The target is a DUF2262 domain-containing protein from Ruminococcus: MFGKKEQPPQPQTPQRVYIDTPFGQFTDYYEQHNNPSCCNVFDWYEDDGEPLEVTVFYDDPVAKTADKGFEALGRFLADKANVDYRVKMAALDALADSEGFIPDENGMLTSKSLFLDGMRIEYIEIDREGNAEFGIYECRAQDVRMVAVTLTDKGTFEVKVSRYGEEEW

The starting binder is a nanobody, numbered sequentially along its chain: EVQLVESGGGLVQPGGSLRLSCAASDYLFSLRLMGWYRQAPGKGREFVAAISSRRRTGYADSVKGRFTISRDNSKNTVYLQMNSLRAEDTAVYYCAATGPERNKYTYWGQGTQVTVSS

Modelled complex:
Amino acid sequence: MFGKKEQPPQPQTPQRVYIDTPFGQFTDYYEQHNNPSCCNVFDWYEDDGEPLEVTVFYDDPVAKTADKGFEALGRFLADKANVDYRVKMAALDALADSEGFIPDENGMLTSKSLFLDGMRIEYIEIDREGNAEFGIYECRAQDVRMVAVTLTDKGTFEVKVSRYGEEEW
Amino acid sequence: EVQLVESGGGLVQPGGSLRLSCAASDYLFSLRLMGWYRQAPGKGREFVAAISSRRRTGYADSVKGRFTISRDNSKNTVYLQMNSLRAEDTAVYYCAATGPERNKYTYWGQGTQVTVSS
Repeated sequence: MFGKKEQPPQPQTPQRVYIDTPFGQFTDYYEQHNNPSCCNVFDWYEDDGEPLEVTVFYDDPVAKTADKGFEALGRFLADKANVDYRVKMAALDALADSEGFIPDENGMLTSKSLFLDGMRIEYIEIDREGNAEFGIYECRAQDVRMVAVTLTDKGTFEVKVSRYGEEEW
Repeated sequence: EVQLVESGGGLVQPGGSLRLSCAASDYLFSLRLMGWYRQAPGKGREFVAAISSRRRTGYADSVKGRFTISRDNSKNTVYLQMNSLRAEDTAVYYCAATGPERNKYTYWGQGTQVTVSS
């Protein structure tokens, strides 16, 4: 997993392993991280210069294949604006439901449309069945929310909202 | 295994400044949500600041305008610049990072003590 023994991460970078896919060359996580997936970065938002990381889990980690995952990725890349909007709306609906109404960074109650404008998808993870988790780190709410929006292979949304202190400490 | 190591804490006068660092052991650091949390004696853990993989930042109201979070992905390090320190900022400061489950903080450092007193 880690190639470094006792050293802090600063002085070393692990050797990357790559695989070829229909969407270009992906970094393989299985060999170095015992994680049966691969990742690459994509231009999702043209205006901010920050590429979006996409992870695709293998359906066969020995063969390093991910047919359903790459099919789903193809659909998302072909329709980025609509996927982006629908994912964000699912996130906003869940934030309001789980917290009631959400004050903005100034403590003012705001509309979904204004809150939407500042929202960004941070990552996409696609499982071996083609279900895709879109991660949103909403840092403008009164407390930080980590929102995982899953778009299932059936086209439905499932949303999990996490907040400060929910990790094992 | 990911390890987070905080440094930069210490004793400082009110109105002073400190810069905390948190070094991560995993080169996937650039893909993680990173946060700073603090715990004062007899109190629960409280959010201080967070920075996303896309460098989107958020701050607790009590520190806005005084604290700045930043990240240097080439060094796998997140920073917390703390200016205009007050006695109520006294706490153990913890660094946190999301792990494979990117919707929760999985990794926590051991903490670094910040003490603000005259």

All structures and outcomes here are computed predictions, and none has been checked by experiment.

## Round 1: L33S/S53K

The binder's L33, in CDR1, packed against target Y137, while S53, in CDR2, hydrogen-bonded to target E122. Together, L33S/S53K was expected to reduce affinity, and the starting design remained the current lead.

S33 hydrogen-bonded to Y137 and K53 formed a salt bridge with E122, but the pose shifted, costing binder S52 its hydrogen bond to E122 and binder F47 its packing on target V144. The new polar contacts may not have repaid those losses, though neither change can be blamed alone.

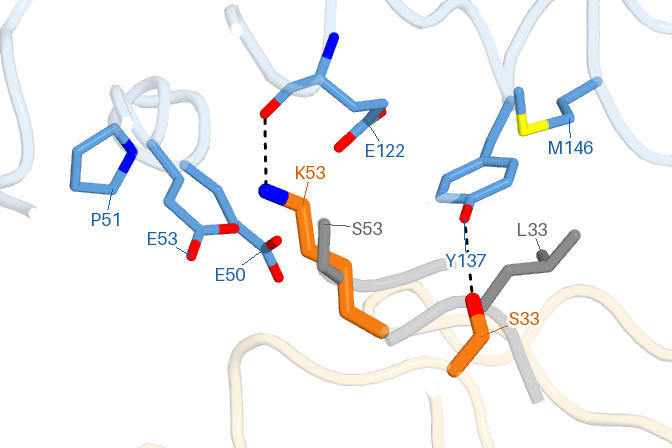
L33S/S53K near target E122 and Y137, with old side chains in gray, new ones in orange and target residues in blue. In every panel, a dashed line is a polar contact in that particular model; the text goes by what most predictions agree on, which may be fewer bonds.

## Round 2: S53L

S53L replaced the binder serine that hydrogen-bonded to target E122, this time leaving position 33 alone. The change was predicted to be advantageous and gave the new lead.

L53 bonded to E122 through its backbone. The pose shifted, bringing binder L28 and F29 into new contacts with target Y29, while binder R102 lost its salt bridge to target E53. The benefit may have come from this reseating, since the leucine side chain gained no packing of its own.

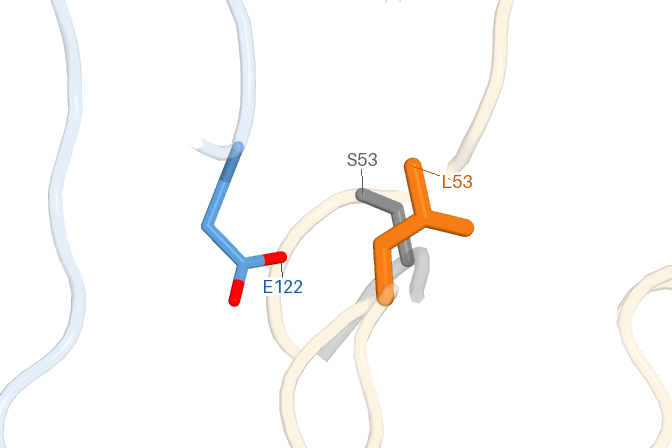
S53L beside target E122.

## Round 3: T57A

The binder's T57, in CDR2, only grazed target C139. T57A was predicted to be tolerated, with no real gain or loss, so the current lead was kept.

Alanine was just as marginal a contact, although binder F47 and A50 picked up packing on target Y164. The threonine side chain probably contributed little.

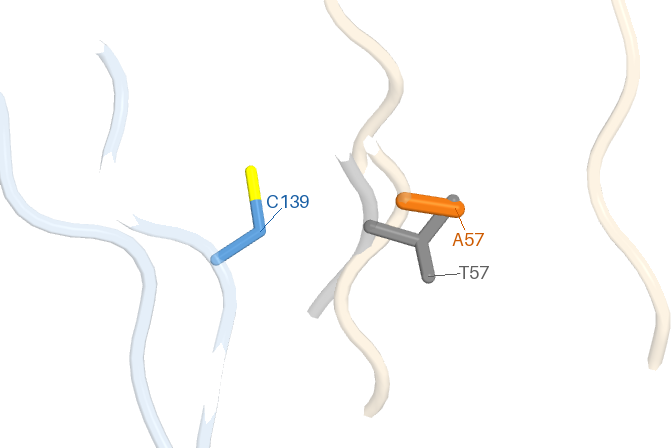
T57A beside target C139.

## Round 4: S30G

In CDR1, binder S30 hydrogen-bonded to target E53 through both its side chain and its backbone. S30G was expected to reduce affinity and was dropped.

Glycine scarcely reached E53, and binder L28 lost its backbone bond to target Y29. A hydroxyl suits a carboxylate partner, and removing it while making the backbone more flexible probably loosened this stretch of the loop.

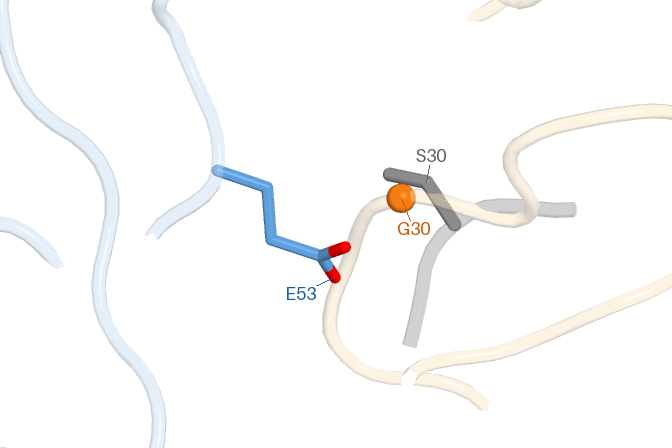
S30G beside target E53.

## Round 5: R32P

R32P removed a CDR1 arginine that lay against target Y123, E125 and Y137 and formed a salt bridge with E125. The models indicated that this would enhance affinity, and the variant became the current lead.

P32 packed only on Y137, while binder N73 and T98 gained contacts with target E50 and Y137, respectively. Proline restricts the backbone and may have held CDR1 in a favorable shape. The lost salt bridge was perhaps dispensable because binder R102 also paired with E125.

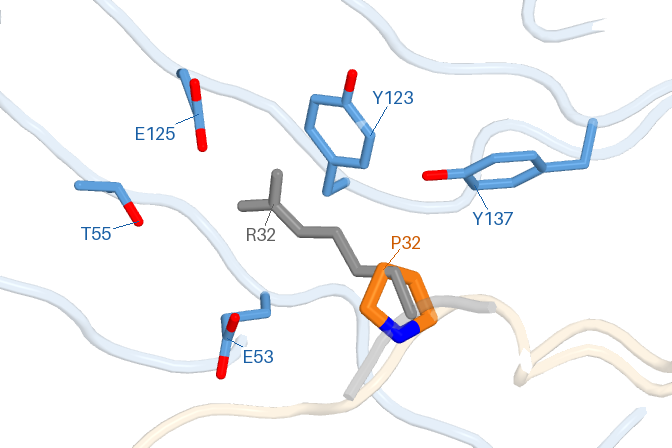
R32P with target Y123, E125 and Y137.

## Round 6: R54I/R102W

The binder's R54, in CDR2, formed a salt bridge with target D48, hydrogen-bonded to the backbone of E50 and P51, and packed on Y45, R120 and E122. Binder R102, in CDR3, paired with target E53 and E125 and packed on Y123. R54I/R102W was predicted to be severely damaging, and the current lead stood.

No reliable binding pose emerged. Hydrophobic side chains cannot replace arginine's charge and hydrogen bonds on such an acidic surface, which probably explains the result, but the share of each change is unknown.

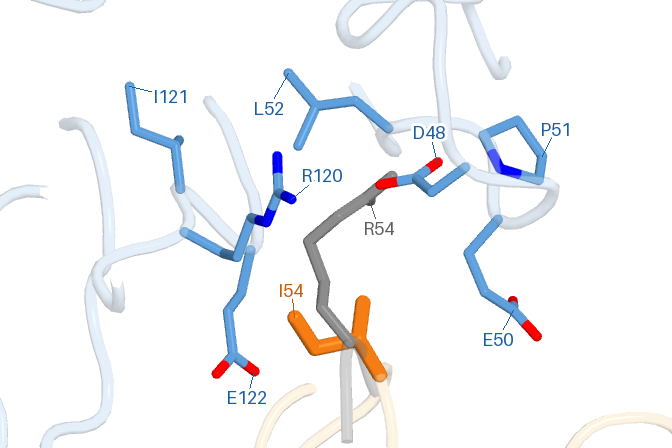
R54I among target D48, E50, P51, R120 and E122.

## Round 7: L33P

By now, binder L33 packed against target Y137, V144 and Y164. L33P was expected to reduce affinity sharply and was not kept.

Proline retained only Y137. The pose shifted, binder P32 lost its packing on Y137, and binder S30 lost its backbone bond to target E53. Proline was probably too short to span the hydrophobic patch, and two consecutive prolines may have distorted the loop.

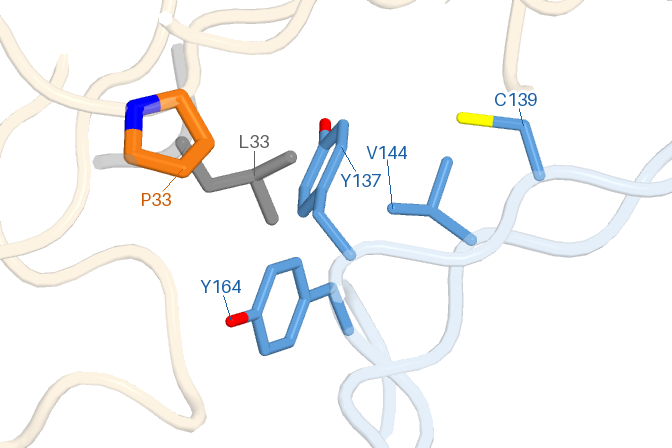
L33P with target Y137, V144 and Y164.

## Round 8: K104R

The binder's K104, in CDR3, held target Y164 through a backbone hydrogen bond. Predicted affinity was essentially unchanged by K104R, and the current lead kept its lysine.

R104 made the same bond. An exchange between two long, positive side chains plausibly mattered little where the main chain made the contact.

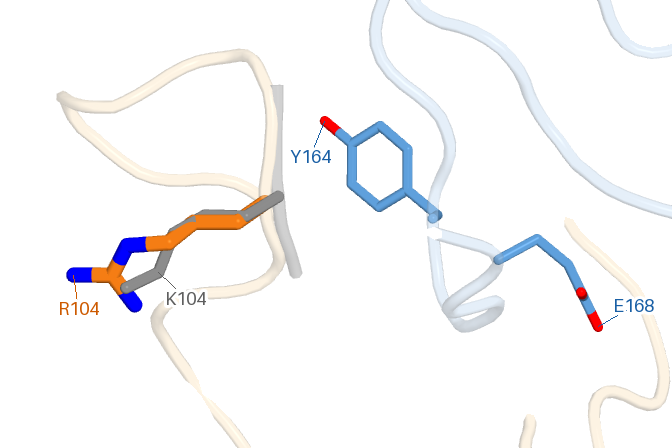
K104R with target Y164 and E168.

## Round 9: L28I/F29H

In CDR1, binder L28 made backbone hydrogen bonds to target R16 and Y29 and packed on H33, while binder F29 rested against target Y29. The pair L28I/F29H was predicted to be advantageous and was carried forward as the current lead.

I28 kept the Y29 and H33 contacts but lost R16. H29 still packed on Y29 and also reached target T55. A smaller, more polar ring may suit this tyrosine and threonine surface, although the two changes were never tested separately.

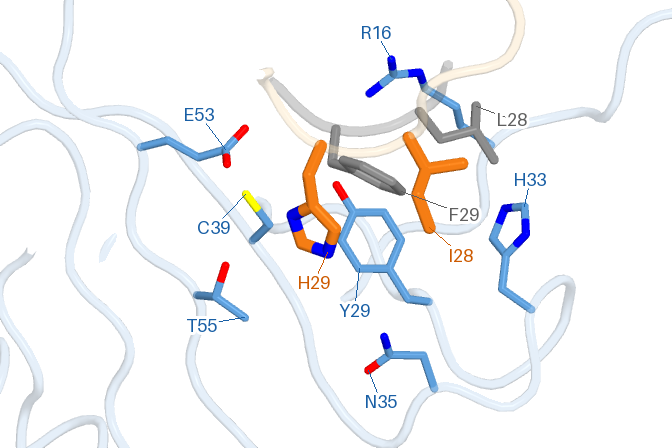
L28I/F29H with target R16, Y29, H33 and T55.

## Round 10: A50M

A50M lengthened a CDR2 side chain that had only brushed target V144. It was expected to reduce affinity, leaving the current lead in place.

Methionine packed on target C139 and V144, yet binder I28 lost its backbone bond to target Y29, and binder N103 left target M146. The added bulk may have improved local packing at the expense of the fit elsewhere.

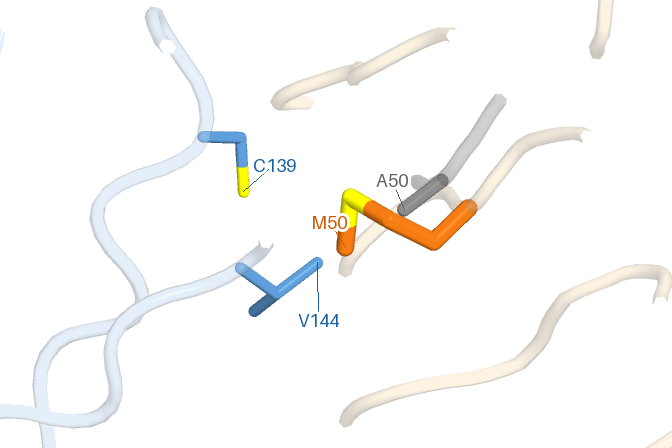
A50M with target C139 and V144.

## Round 11: P32N/R55K

Binder P32 now packed on target Y123 and Y137, and binder R55, in CDR2, formed a salt bridge with target E50. The prediction for P32N/R55K was that it would be highly damaging, and it was discarded.

N32 kept only Y137, and K55 made no lasting contact despite retaining the positive charge. Binder K104 also lost its bond to target Y164. A more flexible CDR1, lysine's shorter reach, or both could have been responsible.

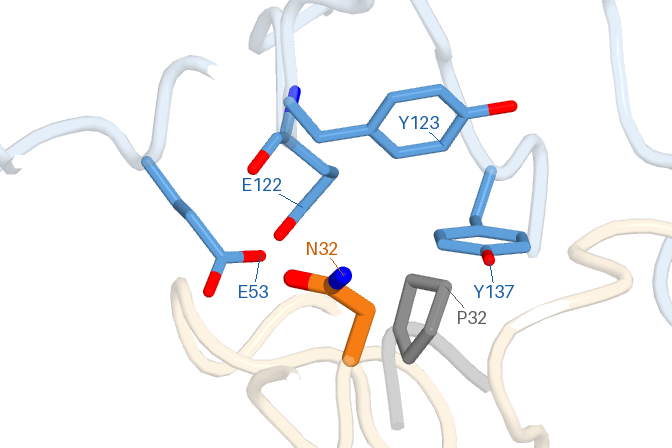
P32N with target Y123 and Y137.

## Round 12: P32R

P32R put the original arginine back in place of the binder proline that packed on target Y123 and Y137. A large reduction in affinity was expected, so the current lead retained proline.

Arginine touched both tyrosines and recovered its salt bridge to target E125. However, the pose shifted, binder I28 left target H33, and binder S30 lost its backbone bond to target E53. As in round 5, loop shape appeared to matter more than this charge pair.

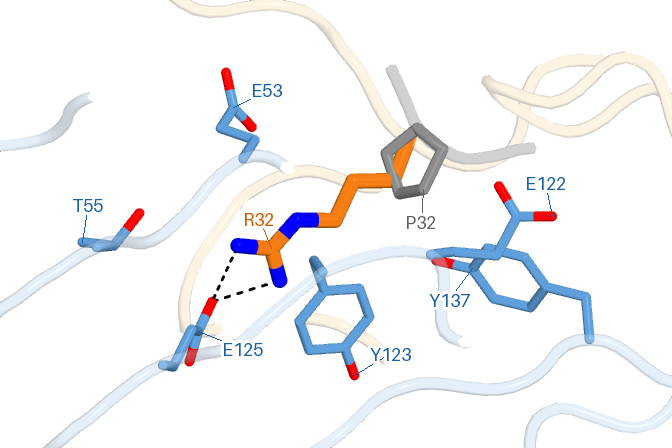
P32R with target Y123, E125 and Y137.

## Round 13: L33V

L33V shortened the binder leucine that spanned target Y137, V144 and Y164. It was predicted to be damaging and was set aside.

Valine kept Y137 and V144 but missed Y164, and neighboring binder P32 lost target Y123. Hydrophobic character alone was apparently insufficient without leucine's reach.

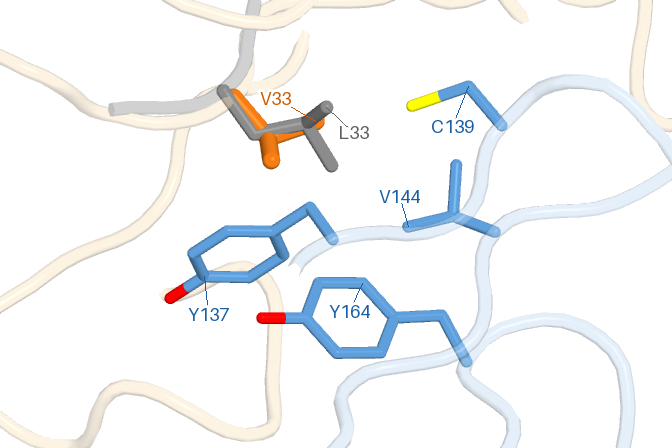
L33V with target Y137, V144 and Y164.

## Round 14: T98I

The binder's T98, in CDR3, packed against target Y164. With T98I, affinity was expected to fall, and the current lead was unchanged.

Isoleucine added packing on target M146, but the pose shifted. Binder R102 and K104 lost their backbone bonds to target Y137 and Y164, respectively, and binder Y105 came off Y164. The larger side chain probably displaced the rest of CDR3.

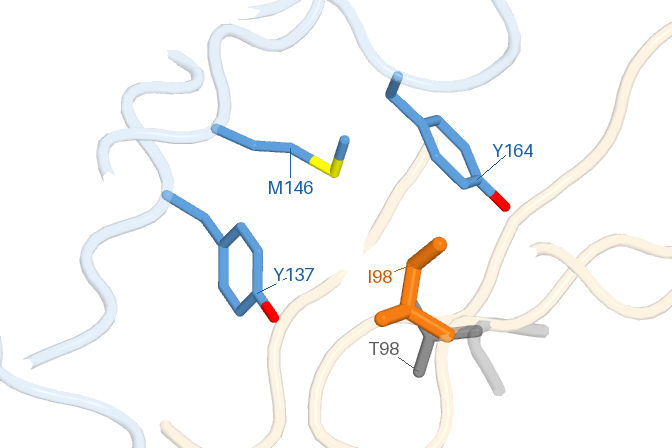
T98I with target Y137, M146 and Y164.

## Round 15: L33I/R55L

L33I/R55L altered both the binder leucine lying on target Y137, V144 and Y164 and the binder arginine paired with target E50. The combination was predicted to be strongly damaging and was not adopted.

I33 lost V144, and L55 had no stable contact with the target. Isoleucine's different branching and the missing salt bridge were both plausible causes, and this round could not distinguish them.

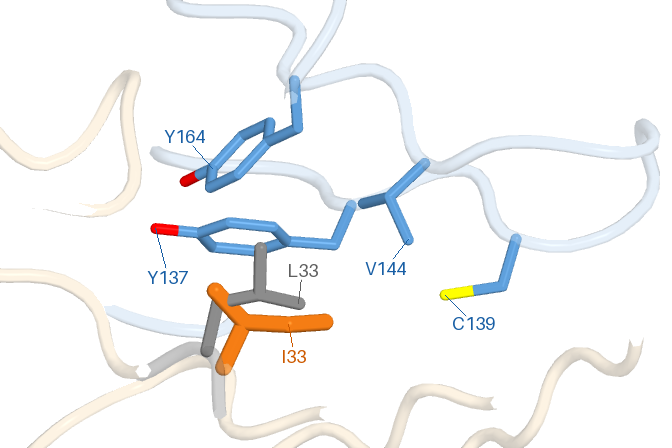
L33I with target Y137, V144 and Y164.

## What the predictions favor

The best design came from round 9 and carried L28I/F29H/R32P/S53L. Its modelled interface was confident, and it was expected to enhance affinity greatly over the start.

Its sequence was: EVQLVESGGGLVQPGGSLRLSCAASDYIHSLPLMGWYRQAPGKGREFVAAISLRRRTGYADSVKGRFTISRDNSKNTVYLQMNSLRAEDTAVYYCAATGPERNKYTYWGQGTQVTVSS

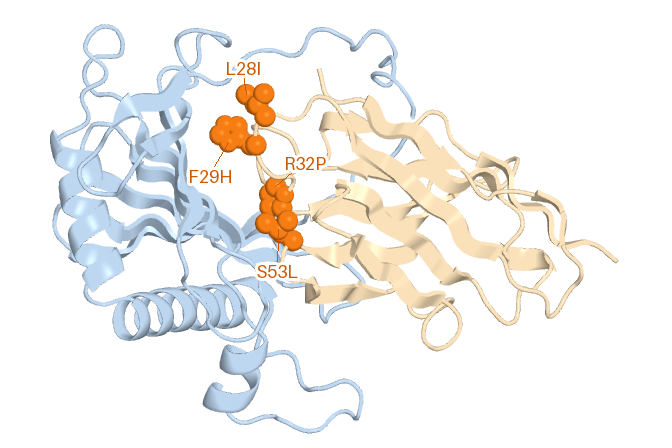
The final complex, with the target in pale blue, the binder in pale orange and side chains that differ from the start as orange spheres.

On the target's acidic surface, the predictions favored binder arginines: R54 at D48, R55 at E50 and R102 at E125. Their support came from contacts and paired changes, as none was replaced alone. Target E53 favored the small hydrogen-bonding side chain of binder S30.

The target's Y123, Y137, V144 and Y164 favored a rigid proline at binder position 32 followed by leucine, which outperformed every replacement tried. Binder I28 and H29 were favored as a pair near target Y29, and L53 was preferred to serine beside target E122. Binder positions 57 and 104 tolerated the modest changes tested.

The predictions argued against stripping the interface arginines, shortening L33, giving up P32, or adding bulk at binder positions 50 and 98. A new salt bridge or packing contact was often a poor trade when it came with the loss of backbone hydrogen bonds elsewhere.